Designing a minibinder against a Veillonellaceae alpha/beta hydrolase

A surface built largely from beta strands poses a mixed chemical problem: a binder must cover greasy and aromatic side chains while satisfying the polar groups between them. Here that surface belongs to an alpha/beta hydrolase family protein from Veillonellaceae, and the partner is a 94-residue minibinder. None of these binders has been made or tested, so all structures and binding effects are predictions.

Target sequence: MALVIDKIVEDSLNCKQERPASLESLVFSIDGYQVYGTALIPGGEKEQVYPCVILCHGFPGFASTFDIAQNLRRTGLVVISFSYRGNWGSQGNYTFSGAIDDAVRVAEWAHDEKNAVRYHIDRNNIFFVGHSMGGFVSINATRRLPWVRGTAVMSPYDLPYWPQHGLAAPMRELIDSSLYVLHVESPEALYEDVEHCCRQKYGIWQAFEDIKDRNLYFIGASEDDVAPAKTMIEPLWTQLENHETAAIQNYDTLPTEHAYDNVRLTTSRMIAQWIDKVLEHK

Starting binder: SQQTLAEFEVKENDNTYFEVKILRVEDDEGKTVVVLQIQRFAYDDKGDEYESGIIIFAVDKDISLEDFRLITDDKKVIKKMHKRTKKAMKENGL

Computed backbone of the complex, before any changes:
């Protein structure tokens, strides 16, 4: 079950593998909508299973973490990527709460015994990995899924922070500037969904009681102007570090900006090393 | 597993290109769905090729130029991808 971290930058030239590494297109039927995704599956023996990462993308985010997905797959992970409803070709109307629901449904799909066998997933070792808004999604999905083994987030974007601190105008500006890649019922519906997220207490700092004993990894970017770690990570992290737990919980920072453009390999390695640490922990 | 119905490449610039596939896949309920898979490839500093992105969406119906703007903003590339995709769909009875 151990990951091969050095494979992040190394292709397998072994044509003797019984089953080659593969990319498979996925179609999920969620609430009457088709949601599209991919499964990246490591090469290996025919019936070999692997820990699984469900990769949650940001907002409005081009599906720009595919290089990280491939890096993780090369270490021995099945990586499931997907586009939220109403985003990047997926059907339906985009909402932030809907993105959380989609992540929960994708994780439940991966946890299903039939699907786990078909896609080489070790259903007892399913992780979330999220970037930006995908970090917000991942944390809130984790709150609903007690069997998720761990959650790693890169510069999580705490959506409810803005209206709860009197900064609704910047939040609405972000939404308005992002509509070009979204199918929404209306911009007003998306604003109202932010208020719904606030009422549901989906703020990352509000997750403590639900996740305080979960395996968690936070990665912050020191030059991040979009989701500053001091605002978006540290309120929750301060609570976590004062709580005694057997769970594996870590927080690291990198000298990078919101997109992690100069540290993609390093970030991939850090996530894989952390997952490997969790897999070794009983 | 999935079935490739058509496959072709479209160059974006000297350092990037797209690999376009029309695929027949089964959804999670066992229903057959036809999707367009577009992978973007780029070259690193050493001249080695890597996958830089991917997008997938349904092509059960007619597709538009707008559908390709999700993965590139190069108007010539968009037009070329659209034209070749429609041709491939027609050749496969789609």
């Amino acid at each position: 079950m151990a990951l091969v971290i050095d494979k992040i930058v190394e292709d397998s030239l072994n044509c003797k593998q019984e089953r080659p590494a593969s990319l498979e297109s996925l179609v999920f039927s969620i609430d009457g909508y088709q949601v599209y995704g991919t499964a990246l599956i490591p090469g290996g023996e025919k019936e070999q299973v692997y820990p699984c990462v469900i990769l949650c993308h940001g907002f409005p985010g081009f599906a720009s973490t595919f290089d990280i997905a491939q890096n993780l797959r090369r270490t021995g992970l099945v990586v499931i990527s997907f586009s939220y409803r109403g985003n990047w070709g997926s059907q339906g109307n985009y909402t932030f709460s809907g993105a959380i629901d989609d992540a929960v449904r994708v994780a439940e799909w991966a946890h299903d015994e039939k699907n786990a066998v078909r896609y080489h997933i070790d259903r007892n070792n399913i992780f979330f990995v999220g970037h930006s808004m995908g970090g917000f999604v991942s944390i809130n999905a984790t709150r609903r899924l007690p069997w998720v083994r761990g959650t790693a987030v890169m510069s999580p974007y705490d959506l409810p922070y803005w209206p709860q601190h009197g900064l609704a105008a910047p939040m609405r500006e972000l939404i308005d500037s992002s509509l070009y890649v979204l199918h929404v019922e209306s911009p007003e519906a998306l604003y109202e969904d932010v208020e719904h997220c606030c009422r549901q207490k989906y703020g990352i700092w509000q997750a403590f009681e639900d996740i305080k004993d979960r395996n968690l990894y936070f990665i912050g970017a020191s030059e991040d102007d979009v989701a500053p770690a001091k605002t978006m990570i540290e309120p929750l992290w301060t609570q976590l570090e004062n709580h005694e737990t057997a769970a594996i919980q870590n927080y690291d920072t990198l000298p990078t900006e919101h997109a992690y453009d100069n540290v993609r390999l390093t970030t991939s390695r850090m996530i894989a090393q952390w997952i490997d640490k969790v897999l070794e922990h009983k | 597993s999935q079935q490739t119905l058509a496959e072709f490449e479209v160059k974006e610039n000297d350092n990037t290109y797209f690999e376009v596939k029309i695929l027949r896949v089964e959804d999670d309920e066992g229903k057959t769905v036809v999707v367009l898979q577009i992978q973007r490839f780029a070259y690193d500093d050493k001249g080695d090729e890597y996958e830089s992105g991917i997008i997938i969406f349904a092509v059960d119906k007619d597709i538009s130029l707008e559908d390709f703007r999700l993965i590139t903003d190069d108007k010539k590339v968009i037009k070329k991808m659209h034209k070749r995709t429609k041709k491939a769909m027609k050749e496969n009875g789609l």

Each round makes mutations in the template, meaning the best binder so far, and is judged against it.

Q: Binder Ala58, in the fourth strand, rests against target Tyr36. What does p.Ala58Leu do?

A: Predicted binding is reduced, and the template stays. Leucine only grazes target Gln34, Tyr36, Gly89 and Gln91. Some contacts form elsewhere, but binder Ile56 loses target Ser25 and binder Phe57 loses target Tyr36. The larger side chain probably keeps the strand from lying close.

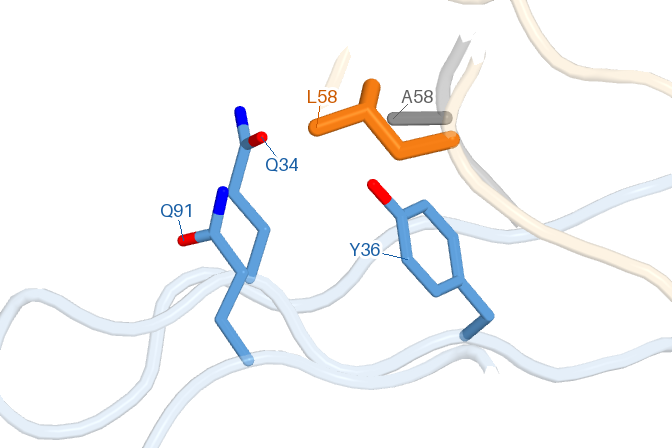
Binder p.Ala58Leu is shown near target Gln34, Tyr36 and Gln91, with the old side chain gray, the new one orange and target residues blue. These views use one predicted model apiece and draw its polar contacts as dashes; the text counts only contacts that most of the models share.

Q: In the second strand, binder Asp27 touches target Val27 and hydrogen-bonds to target Ser29. How does p.Asp27Ser fare?

A: Predicted binding is essentially unchanged, and the mutation is not kept. Serine retains the Val27 contact without the hydrogen bond. Binder Asp28 gains a bond to target Ser29, which may compensate.

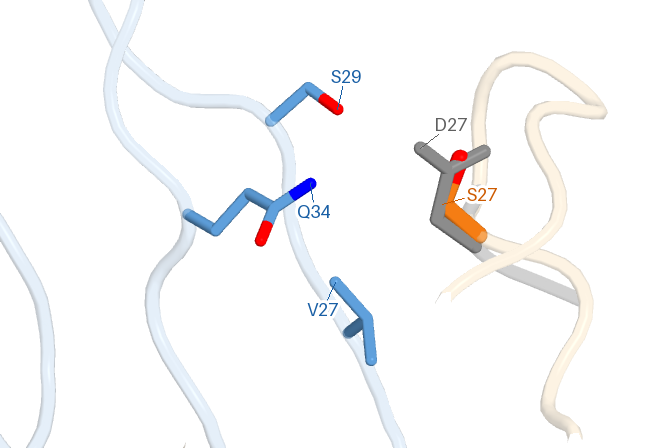
Binder p.Asp27Ser is shown with target Val27, Ser29 and Gln34.

Q: Binder loop residue Asp28 hydrogen-bonds to the backbone of target Val27 and Ser29 and lies against Phe28. In another loop, binder Glu51 touches target Phe66 and bonds to Gln70. What follows from p.Asp28His with p.Glu51Ile?

A: The variant is a far poorer predicted binder and is dropped. It cannot be placed reliably on the target, so its contacts are unknown. Removing two hydrogen-bonding carboxylates may matter, but neither mutation can be blamed alone.

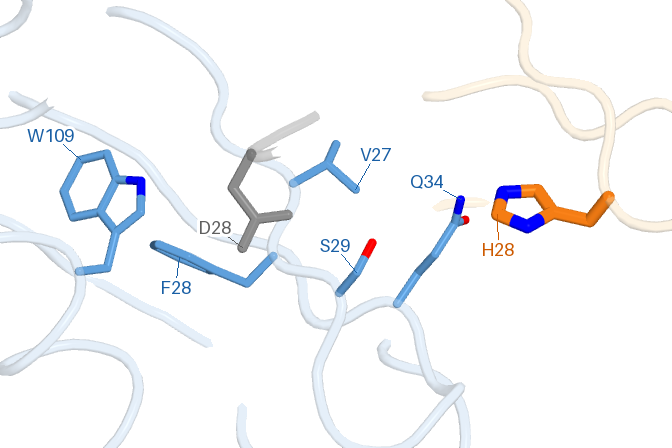
Binder p.Asp28His, overlaid on the template's pose, is shown with target Val27, Phe28, Ser29 and Trp109.

Q: Binder Val25, in the second strand, only brushes target Ser25 and Val27. What is the effect of p.Val25Glu?

A: Predicted affinity falls sharply, and valine stays. No dependable binding arrangement emerges. A likely reason is that glutamate puts a charge beside the hydrophobic target Val27, where shedding water would be costly.

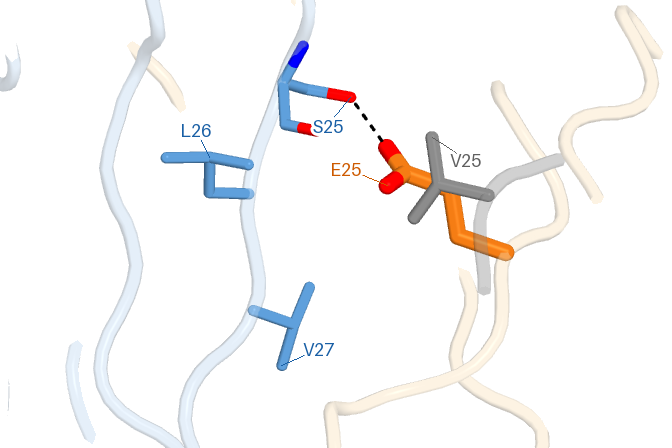
Binder p.Val25Glu is shown with target Ser25, Leu26 and Val27.

Q: From the third strand, binder Gln39 makes glancing contact with target Leu23. What happens with p.Gln39Glu?

A: The variant is predicted to bind about as well, leaving the template as it is. Glutamate also just skims Leu23, although some packing on target Tyr36 and Phe66 is lost elsewhere. This position may be exposed enough to keep a charge hydrated.

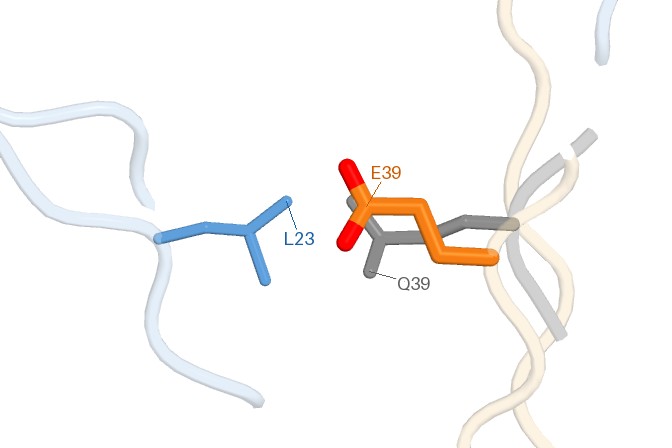
Binder p.Gln39Glu is shown beside target Leu23.

Q: Binder Ile54, in the fourth strand, sits against target Leu23 and Phe66, while binder Ile71, in the helix, has no consistent target contact. How does p.Ile54Ala with p.Ile71Thr compare?

A: This pair is predicted to bind worse and is set aside. Its placement on the target is uncertain. Alanine may leave a hydrophobic patch uncovered, or threonine may unsettle the binder's own fold; the round cannot separate these.

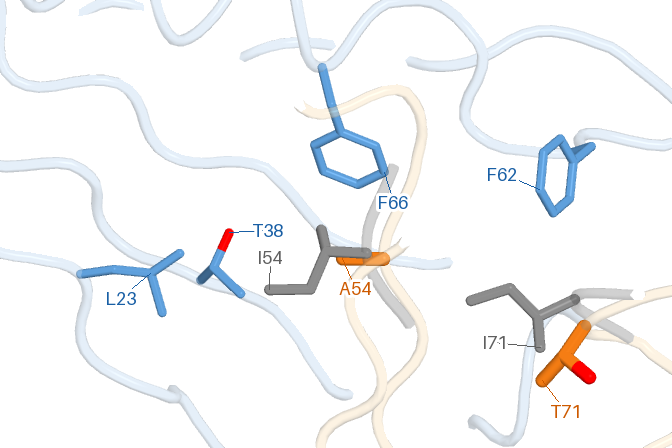
Binder p.Ile54Ala and p.Ile71Thr are shown with target Leu23, Thr38, Phe62 and Phe66.

Q: Binder Glu51 reaches from its loop to target Phe66 and Gln70. What does p.Glu51Gly do?

A: The modelled interface improves, and Gly51 enters the template. Glycine has no lasting target contact. Binder Ile54 gains target Thr38, while binder Phe57 and Ala58 lose their packing against target Tyr36. These contacts do not clearly explain the gain; a more flexible loop or the removal of a charge might.

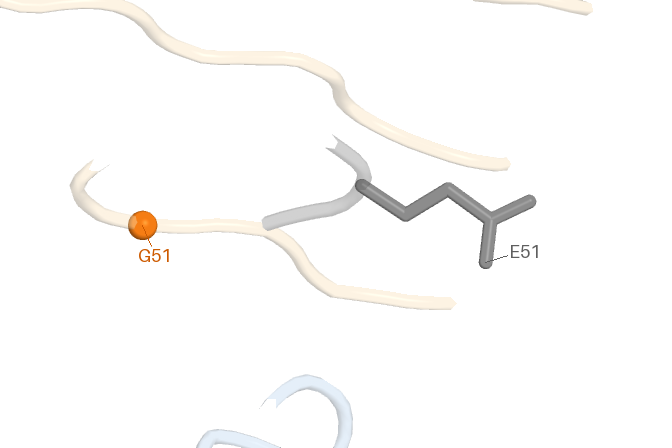
Binder p.Glu51Gly is shown with the old binder overlaid on the new pose and no target residue close enough to draw.

Q: Binder Gln37, in the third strand, hydrogen-bonds to target Ser25. What comes of p.Gln37His?

A: Predicted affinity falls, so glutamine remains. Histidine still bonds to Ser25, leaving no obvious cause among the contacts. Its rigid ring may fit less comfortably than a flexible amide.

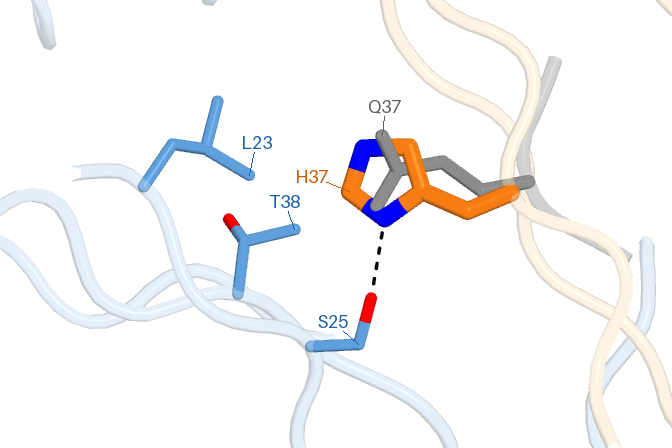
Binder p.Gln37His is shown with target Leu23, Ser25 and Thr38.

Q: In the fourth strand, binder Ile56 presses against target Ser25 and Tyr36. How does p.Ile56Val fare?

A: The variant is a better predicted binder and becomes the template. Valine keeps both partners, and binder Phe57 and Ala58 regain target Tyr36, though binder Val25 loses its packing against target Ser25. Removing one carbon plausibly lets the strand settle closer to the tyrosine.

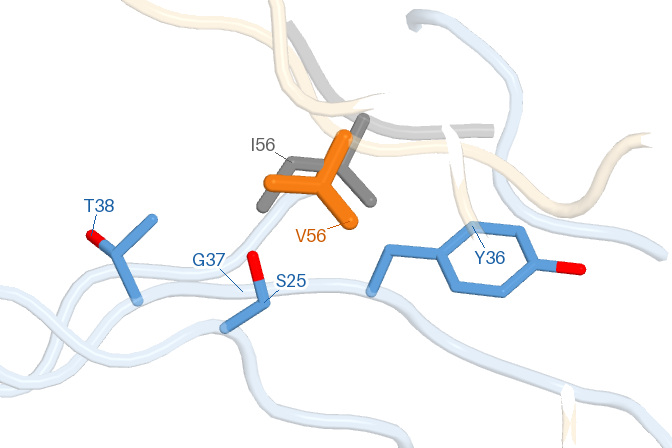
Binder p.Ile56Val is shown with target Ser25, Tyr36, Gly37 and Thr38.

Q: Binder Asp28 now lies against target Phe28 and Ser29 and bonds to the backbone of Val27 and Ser29. What is the effect of p.Asp28Ser?

A: Predicted affinity holds roughly level, and the template keeps aspartate. Serine preserves the bonds to the target backbone but gives up the packing, suggesting that those bonds matter more here.

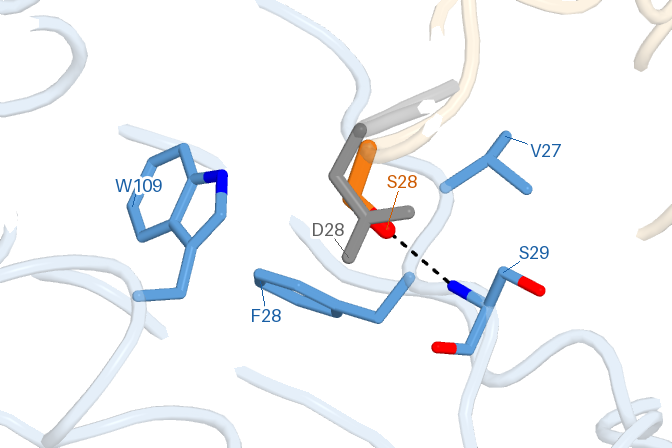
Binder p.Asp28Ser is shown with target Val27, Phe28, Ser29 and Trp109.

Q: Binder Val56 contacts target Ser25 and Tyr36. What happens with p.Val56Arg?

A: Predicted binding is greatly reduced, and valine is retained. The model finds no trustworthy placement. A long, charged side chain probably cannot fit a space that accepts isoleucine and favors valine.

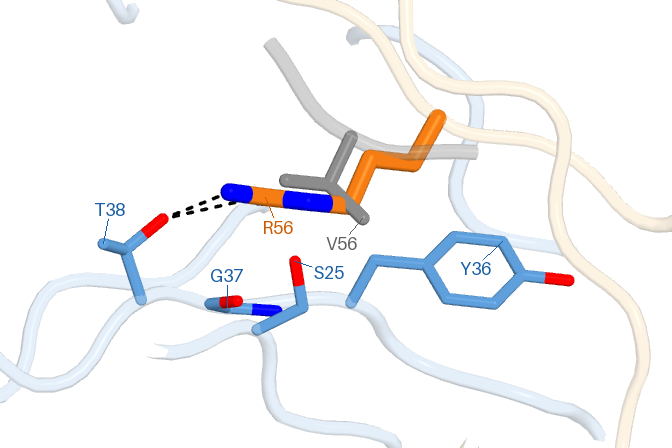
Binder p.Val56Arg is shown with target Ser25, Tyr36, Gly37 and Thr38.

Q: In the current template, binder Asp27 rests against target Val27. What does p.Asp27His do?

A: The variant is predicted to bind far worse and is discarded. Its position is too uncertain to assign contacts. Since aspartate and serine both fit, the bulk of the ring is a plausible cause.

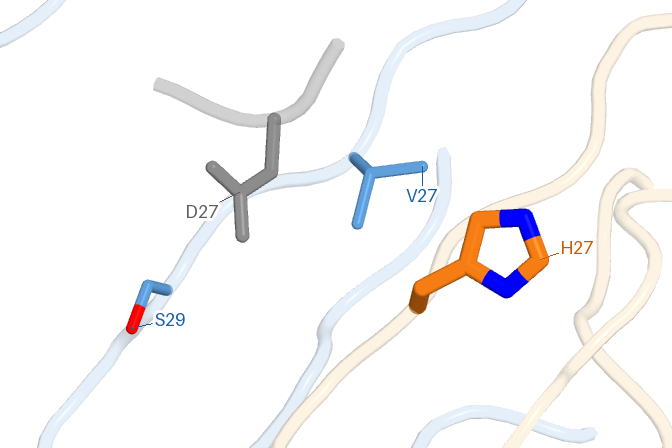
Binder p.Asp27His, overlaid on the template's pose, is shown with target Val27 and Ser29.

Q: Binder Gln37 still hydrogen-bonds to target Ser25. How does p.Gln37Asp compare?

A: The modelled interface deteriorates severely, and glutamine stays again. Aspartate keeps a bond to Ser25, but binder Val56 no longer packs against that serine. As with histidine, the bond alone seems insufficient; glutamine's reach, flexibility and neutrality may all count.

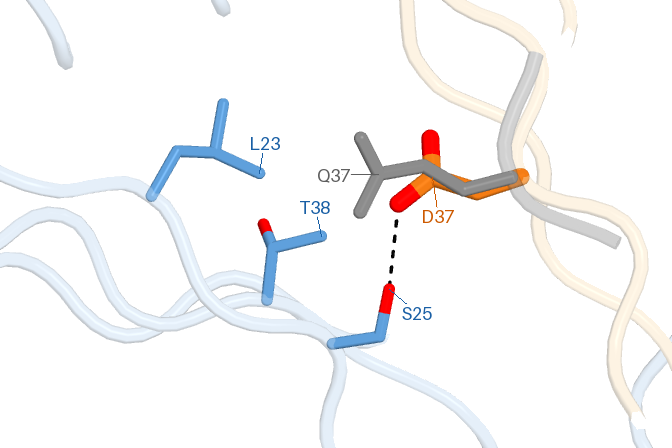
Binder p.Gln37Asp is shown with target Leu23, Ser25 and Thr38.

Q: Binder Ser1, at the chain's tip, lightly touches target Arg118, and binder Asp27 contacts target Val27. What follows from p.Ser1Pro with p.Asp27Ser?

A: Predicted binding is improved, and both mutations are carried forward. Each new residue keeps its predecessor's contact, and binder Gln39 now meets target Phe66. Serine alone made little difference on an earlier template, so the gain could reflect proline, the changed background or the combination.

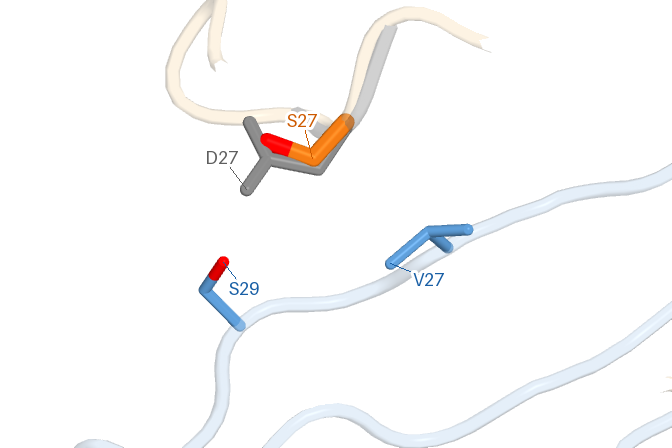
Binder p.Asp27Ser is shown with target Val27 and Ser29.

Q: Binder Leu23, in the second strand, grazes target Ser25, while binder Asp28 bonds to target Val27 and Ser29 and lies against Phe28 and Ser29. What comes of p.Leu23Asn with p.Asp28Leu?

A: Predicted affinity falls steeply, and neither is kept. Binder Asn23 bonds to target Ser25. Binder Leu28 keeps the backbone bond to target Val27 and packs against Val27, Phe28 and Trp109, but loses Ser29. The binder shifts, and its Val56 leaves target Ser25. These losses may outweigh the new contacts, though either mutation could be responsible.

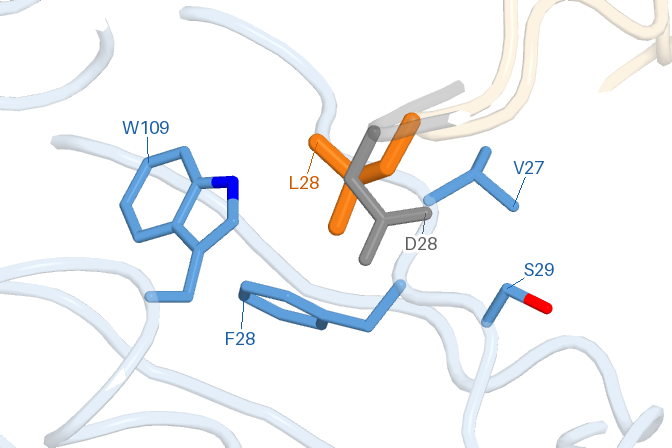
Binder p.Asp28Leu is shown with target Val27, Phe28, Ser29 and Trp109.

The best design overall carries p.Ser1Pro, p.Asp27Ser, p.Glu51Gly and p.Ile56Val. It is a far better predicted binder than the starting design, with a confidently modelled interface.

Final binder: PQQTLAEFEVKENDNTYFEVKILRVESDEGKTVVVLQIQRFAYDDKGDEYGSGIIVFAVDKDISLEDFRLITDDKKVIKKMHKRTKKAMKENGL

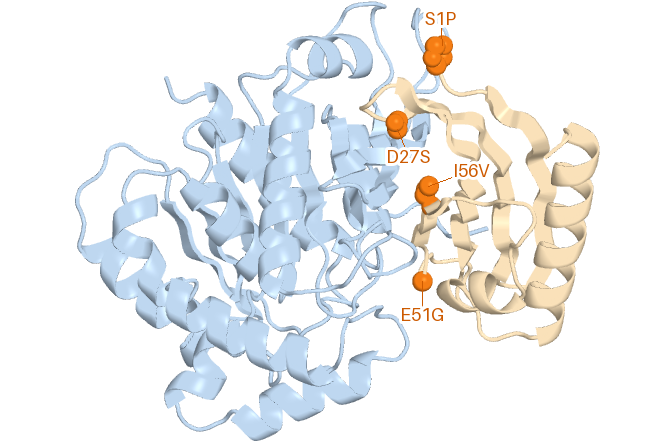
The whole final complex is shown with the target pale blue, the binder pale orange and side chains that differ from the start as orange spheres.

The predictions favor a close-fitting hydrophobic fourth strand. Binder Ile54 covers target Leu23, Thr38 and Phe66, binder Ile55 meets target Phe62 and Trp88, and binder Val56, Phe57 and Ala58 gather around target Tyr36. Compact side chains do best at binder positions 56 and 58.

Among polar contacts, they favor binder Gln37 facing target Ser25, and a small hydrogen-bonding residue, aspartate or serine, at binder position 28 along the backbone of target Val27 and Ser29. A small side chain also suits binder position 27, and glycine is preferred to glutamate at 51.

In the binder, the predictions argue against glutamate at 25, arginine at 56, added bulk at 27 or 58, and histidine or aspartate at 37, even where the hydrogen bond survives.